Researcher: The target is a thioredoxin family protein from Psychrobacter.

Target sequence: MTALRARIIAENPHLGTPEKIDKWWLLGTVGCHLCDIAEQLIHRFQAVQPIDYEKIDITDFDETLMMIFATNIPVILTSSKRLDYPFSVMDLQQLLTS

Starting minibinder sequence: SERAIKQQLLQFLDAVLVVLEGILDILDELLASGSGISREKIEEMKRKVEEIIEGVKEYHFKRYRKKIAIYRALQ

Structure prediction before any mutation:
């Protein structure tokens, strides 16, 4: 588990549950067009790779934590990696190759 | 509310970045298509767009900091 995930869970304990910890986290917010594009890309990727993801709204974070991601959303956090927009299907595939 | 101010920051960034990232996509298509524009010129244009993106991020971050500070002072 990355230091960023550990910090997010420490401040937002509901994200530390078993059903969420093993998922990709798509960090973004409501009304974010780039976030919608990223989600569409994830849906296309899911047709060939059985990954699960959780949408997380960073406006729910306190300011200091939100600012780590605010200028880079949509951001995908896995248990071990971070991927900032822009990204491609090839970049999503590389998240699986750690 | 602080949440509303946070949302404004993210929505302003998104509205501008959608356009600027779209321009970068077009420049990548020109590279792939053999457009007749030199690779060096297209890469220079991409660097300039990337500089604008960073400037937009900085501008909206500064405005957010001002708004949140005023909001907190009024509480």

Modeller: All structures and binding outcomes here are computed predictions, not measurements.

Researcher: What happens with D14L in the binder's first helix and I68T in its second?

Modeller: Predicted affinity falls sharply. Binder Asp14 sits against target Cys32 and His33, hydrogen bonding to His33 and to the backbone of His33 and Leu34. Leucine's side chain cannot make those bonds, a likelier cause than losing Ile68, which only grazes target Glu63. The candidate has no reliable modelled pose, however, so this is uncertain. The starting design remains the template, the best so far and the basis for the next mutations.

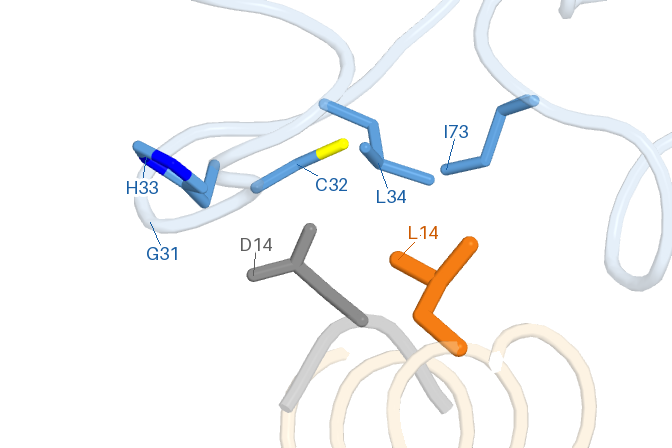
D14L, with the old side chain gray, the new one orange, and target residues including Cys32, His33 and Leu34 blue. The close-ups each come from a single predicted structure, whose polar contacts are dashed; a bond that most other predictions lack is treated as absent in the text.

Researcher: What about K6R and Q7T, early in the first helix?

Modeller: The pair is predicted to be neutral, and the template stays. Arginine keeps lysine's hydrogen bond to the target's Phe61 backbone and its contact with Met66, while trading target Thr59 for Glu63. The shorter Thr7 hardly reaches target Thr59, where glutamine rests. One long, positive side chain seems to substitute adequately for another.

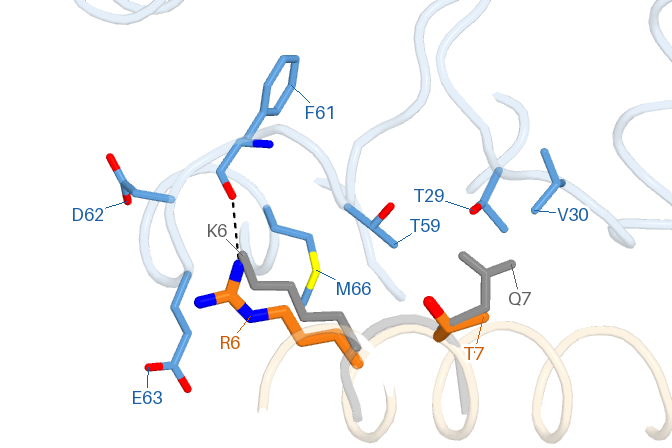
K6R and Q7T with target Thr59, Phe61, Glu63 and Met66.

Researcher: And E21Y, further along that helix?

Modeller: Predicted affinity rises substantially, and this candidate becomes the template. Glutamate meets only target Pro86, whereas tyrosine lies against Leu34, Tyr85 and Pro86. An aromatic ring probably covers this largely nonpolar patch better than a carboxylate. The gain comes even though binder Tyr64 loses its hydrogen bond, and Arg65 its salt bridge, to target Glu63.

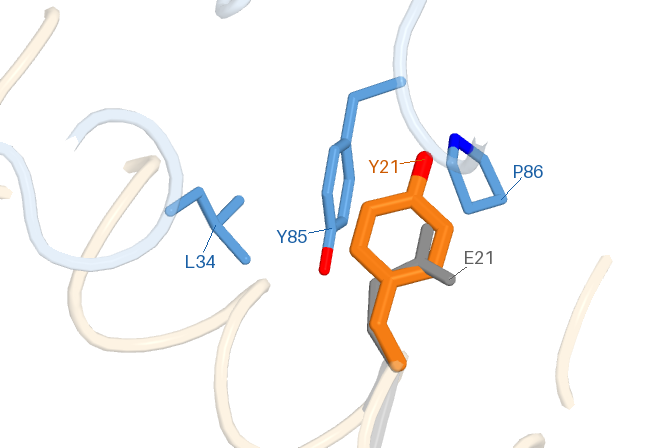
E21Y with target Leu34, Tyr85 and Pro86.

Researcher: How does V18W fare, one helical turn back?

Modeller: Predicted affinity is essentially unchanged, so valine stays. It already touches target Leu34, and tryptophan adds His33. Reaching more of the target does not necessarily improve a design.

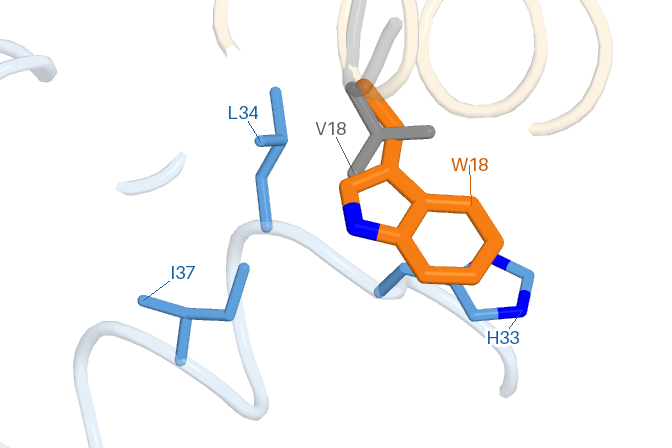
V18W with target His33, Leu34 and Ile37.

Researcher: What do L10I and D14G do in the first helix?

Modeller: They are predicted to be strongly deleterious and are dropped. Isoleucine retains leucine's contacts with target Thr29, Ile58 and Ile73, exchanging Ala70 for Cys32. Glycine gives up aspartate's hydrogen bonds to target His33 and Leu34, and it also tends to destabilize helices. That makes D14G the likelier cause, though the mutations are not separated.

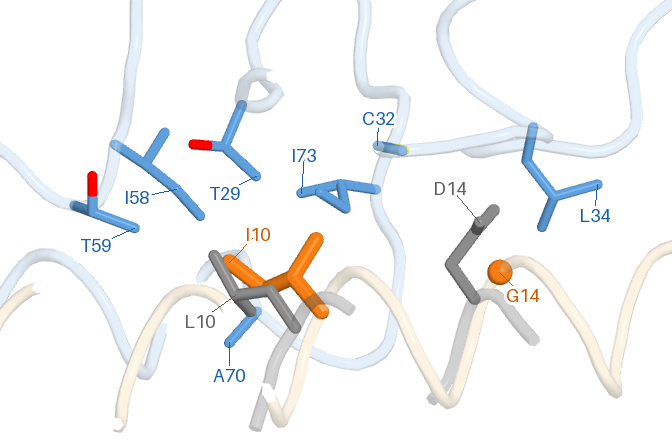
L10I and D14G with target Thr29, Cys32, Leu34, Ile58 and Ile73.

Researcher: What about Q11L with L13K, on the same helix?

Modeller: Predicted affinity falls steeply, leaving the template as it is. Gln11 only brushes target Val30, while leucine settles against Gly31 and Cys32. Lys13 still meets target Thr71, but puts a charge where leucine offers a nonpolar surface, and binder Lys57 loses its hydrogen bond to the Thr71 backbone. Partly burying that charge may be costly, although either mutation could contribute.

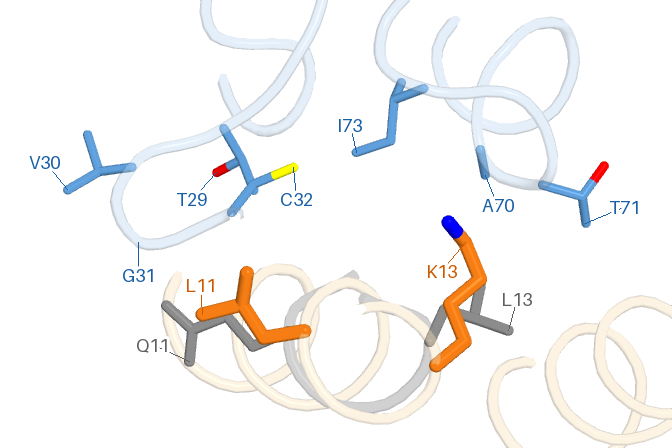
Q11L and L13K with target Val30, Gly31, Cys32 and Thr71.

Researcher: And Q11F alone?

Modeller: It is predicted to be neutral and is not kept. Glutamine's marginal contact with target Val30 gives way to a ring with no consistent partner. Glutamine thus seems dispensable, which points toward L13K in the previous candidate without proving it responsible.

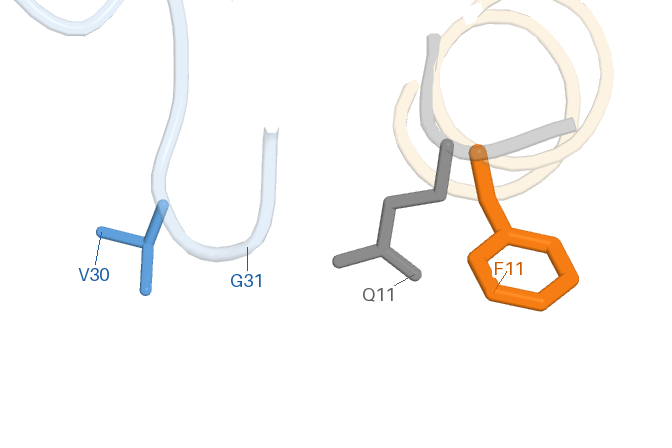
Q11F with target Val30 and Gly31.

Researcher: What follows from R3Y in the first helix and Y64V in the second?

Modeller: Predicted affinity falls a long way, so neither is retained. Arg3 forms salt bridges with target Asp57 and Asp60 and a hydrogen bond with Thr59, while binder Tyr64 leans on target Glu63 and Met67. Neither replacement holds a steady contact. Tyrosine lacks the charge suited to the acidic patch, and valine is probably too short to reach the target.

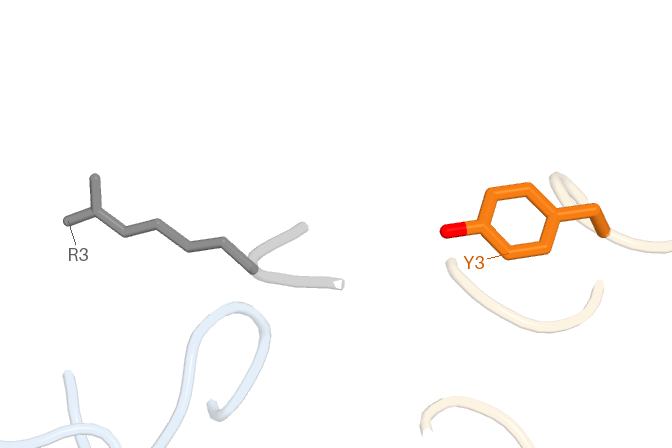
R3Y, with the old binder laid onto the new pose and no target residue close enough to draw.

Researcher: How about R3K with K6V?

Modeller: Together they are predicted to be beneficial, and both enter the template. Lys3 preserves the positive charge, pairing with target Asp60 and touching Thr59. Val6 keeps only target Met66, losing Thr59 and the bond to the Phe61 backbone. Elsewhere, binder Gln7 gains a hydrogen bond to target Thr59, and binder Gln11 and His60 meet target Gly31 and Thr71, respectively. These gains may offset the losses, but the contacts give no clear explanation.

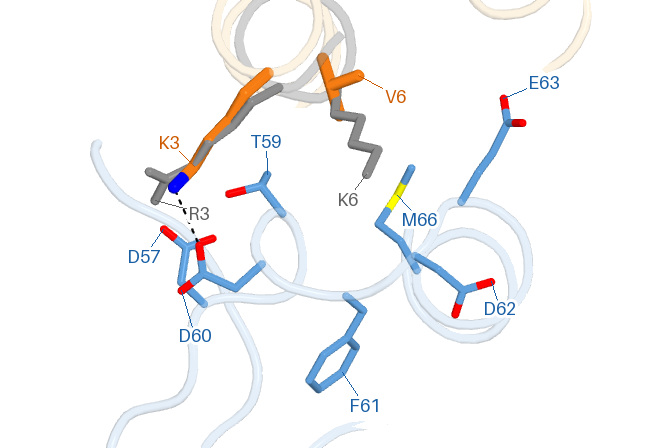
R3K and K6V with target Asp57, Thr59, Asp60 and Met66.

Researcher: What is the effect of Q7L and L10N?

Modeller: Predicted affinity falls markedly, and the template stands. Leu7 still touches target Thr59 but cannot reproduce glutamine's hydrogen bonds to Asp57 and Thr59. Asn10 meets target Ile73 in place of leucine's partners Thr29, Ile58 and Ala70. A polar amide probably suits this mostly hydrophobic site poorly, though the lost bonds may matter too.

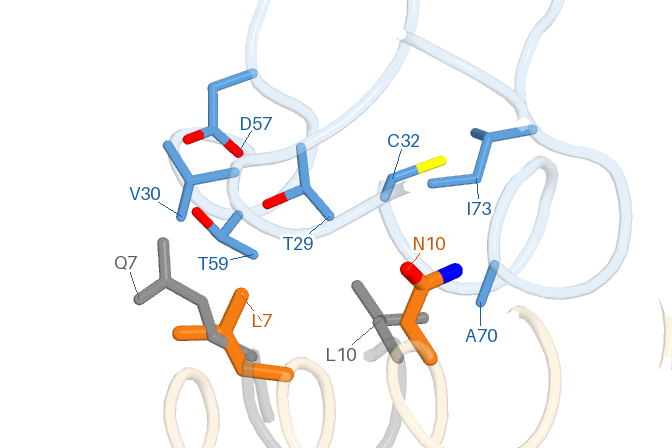
Q7L and L10N with target Thr29, Asp57, Thr59, Ala70 and Ile73.

Researcher: And D14Y, paired with K66E in the second helix?

Modeller: This candidate is predicted to be highly deleterious and is set aside. Tyr14 reaches target Thr29, Cys32 and Ile73 and bonds to the Ala70 backbone, but abandons aspartate's bonds to His33 and Leu34. Binder Gln7 and Leu10 also lose contacts, suggesting that the bulky ring disturbs the helix's fit. Binder position 66 has no stable target contact before or after, although its charge reversal could act indirectly.

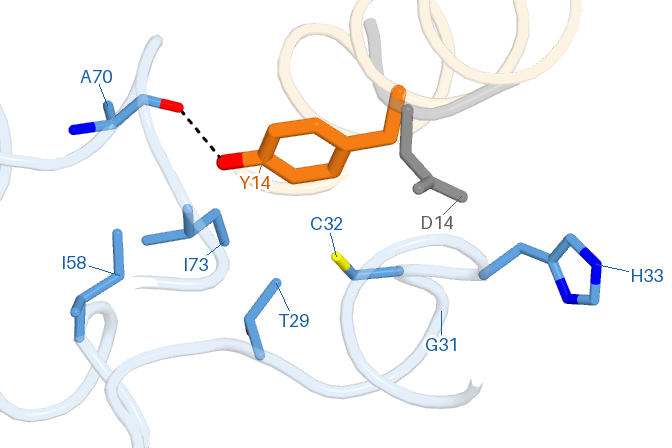
D14Y with target Thr29, Cys32, His33, Ala70 and Ile73.

Researcher: What happens with V6K and Y64M?

Modeller: Predicted affinity rises, making this the template. Restored Lys6 regains target Thr59 and the Phe61 backbone bond while keeping Met66. Met64 gives up tyrosine's contacts with target Glu63 and Met66, holds Met67 and adds Ala70, a nonpolar surface that plausibly suits its flexible chain. Binder Lys3 also gains a salt bridge to target Asp57, though binder Gln7 and Lys57 lose hydrogen bonds. Neither mutation can be credited alone.

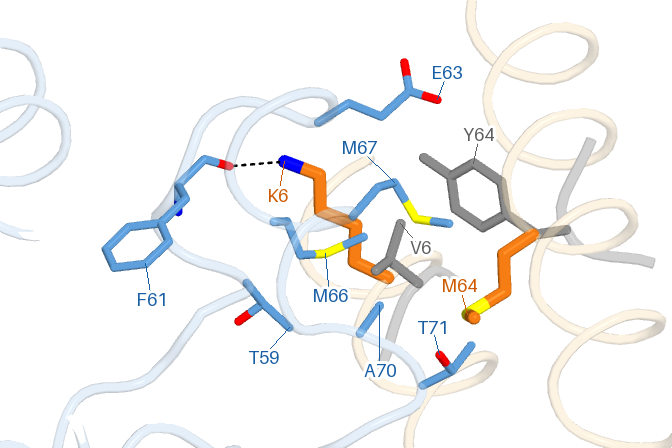
V6K and Y64M with target Thr59, Phe61, Met66, Met67 and Ala70.

Researcher: What about V18L, with R65N in the second helix?

Modeller: Predicted affinity holds about level, and neither is adopted. Leu18 adds target His33 to valine's contact with Leu34. Arg65 rests on target Met67, whereas asparagine only skims Glu63 and Met67. The changes could each be minor, or they could cancel.

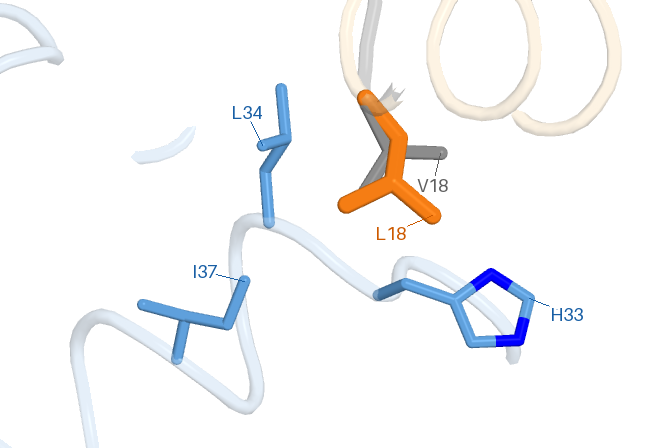
V18L with target His33, Leu34 and Ile37.

Researcher: And V18L by itself?

Modeller: It too is predicted to be neutral, so the template keeps valine. Leucine again spans target His33 and Leu34 without benefit, as tryptophan does. Comparing the two leucine candidates suggests that R65N also has little effect.

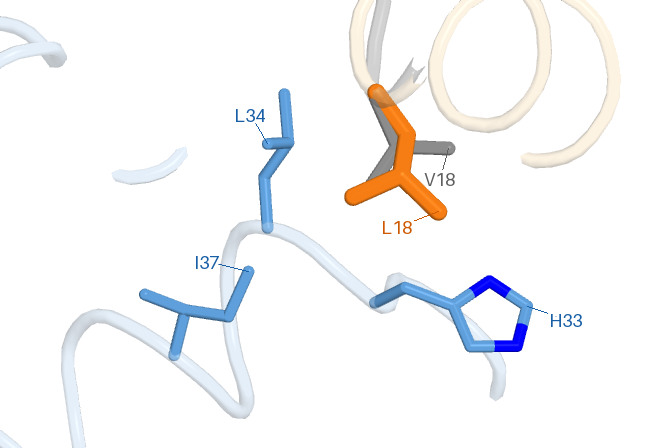
V18L alone, beside target His33, Leu34 and Ile37.

Researcher: How does D14L fare alongside K57N in the second helix?

Modeller: Predicted affinity falls heavily, and both are discarded. Leu14 touches target Cys32 and Ile73 but lacks aspartate's bonds to the His33 and Leu34 backbone. Asn57 stays against target Thr71 while losing lysine's hydrogen bond to Asn72. Every candidate replacing Asp14 fares much worse, which suggests its bonds matter, although each carries a second mutation.

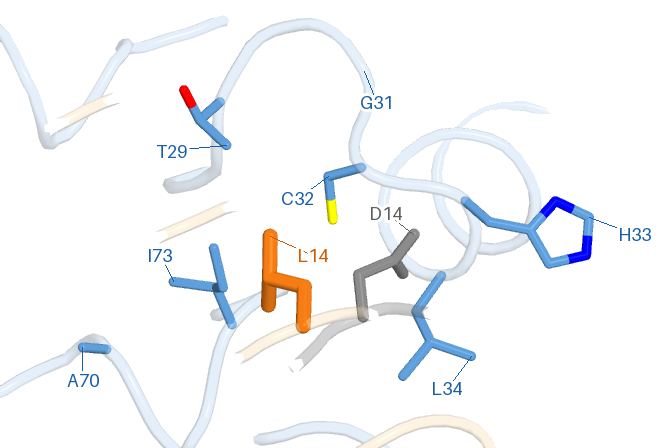
D14L with target Cys32, His33, Leu34 and Ile73.

Researcher: What do K57R and I68S do, both in the second helix?

Modeller: They are predicted to be deleterious, so the template is unchanged. Arg57 keeps the contact with target Thr71 but bonds to its backbone instead of to Asn72. The small Ser68 loses isoleucine's contact with target Glu63. Binder Lys3 also loses its links to target Asp57 and Thr59, so the cost may include a shift in how the binder sits.

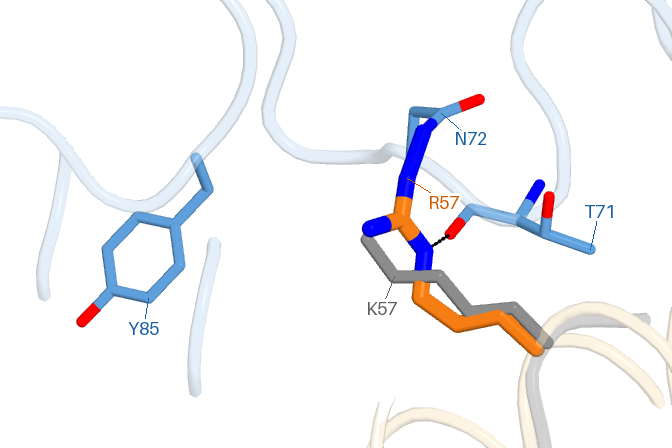
K57R with target Thr71, Asn72 and Tyr85.

Researcher: Which design is best overall?

Modeller: The current template, which differs from the start by R3K, E21Y and Y64M. Its predicted affinity is far higher, and its interface is modelled with confidence.

Final sequence: SEKAIKQQLLQFLDAVLVVLYGILDILDELLASGSGISREKIEEMKRKVEEIIEGVKEYHFKRMRKKIAIYRALQ

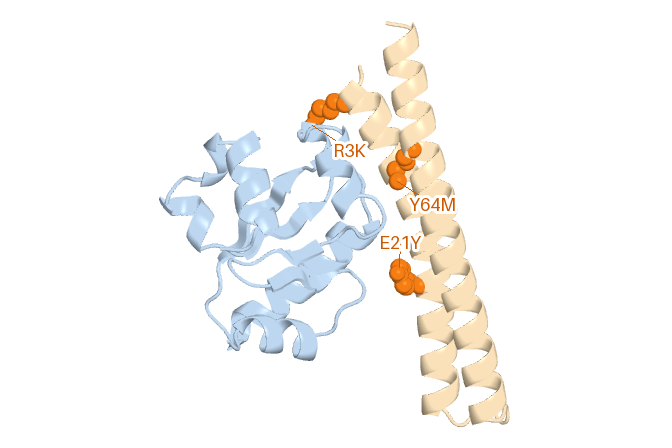
The whole final complex, with the target pale blue, the binder pale orange, and side chains that differ from the start as orange spheres.

Researcher: What does this target want from a binder?

Modeller: On the first helix, the predictions favor tyrosine at 21 against target Leu34, Tyr85 and Pro86, the only gain traced to a single mutation. Paired mutations support aspartate at 14 for the target's His33 and Leu34 backbone, leucine at 10 near target Ile58 and Ala70, and leucine at 13 beside target Thr71. They also support a positive residue at 3 facing target Asp57 and Asp60. Lysine at 6 reaches the target's Phe61 backbone, though that position accepts alternatives.

On the second helix, the favored design has methionine at 64 against target Met67 and Ala70, and lysine at 57 bonding to target Asn72. Binder Phe61 lies on target Met67 and Thr71, and binder Arg72 pairs with target Glu63, but neither is varied.

Extra bulk at binder positions 11 and 18 brings no predicted gain. The predictions disfavor candidates that replace Asp14, put polar or charged residues at 10 or 13, or combine an uncharged position 3 with a short side chain at 64.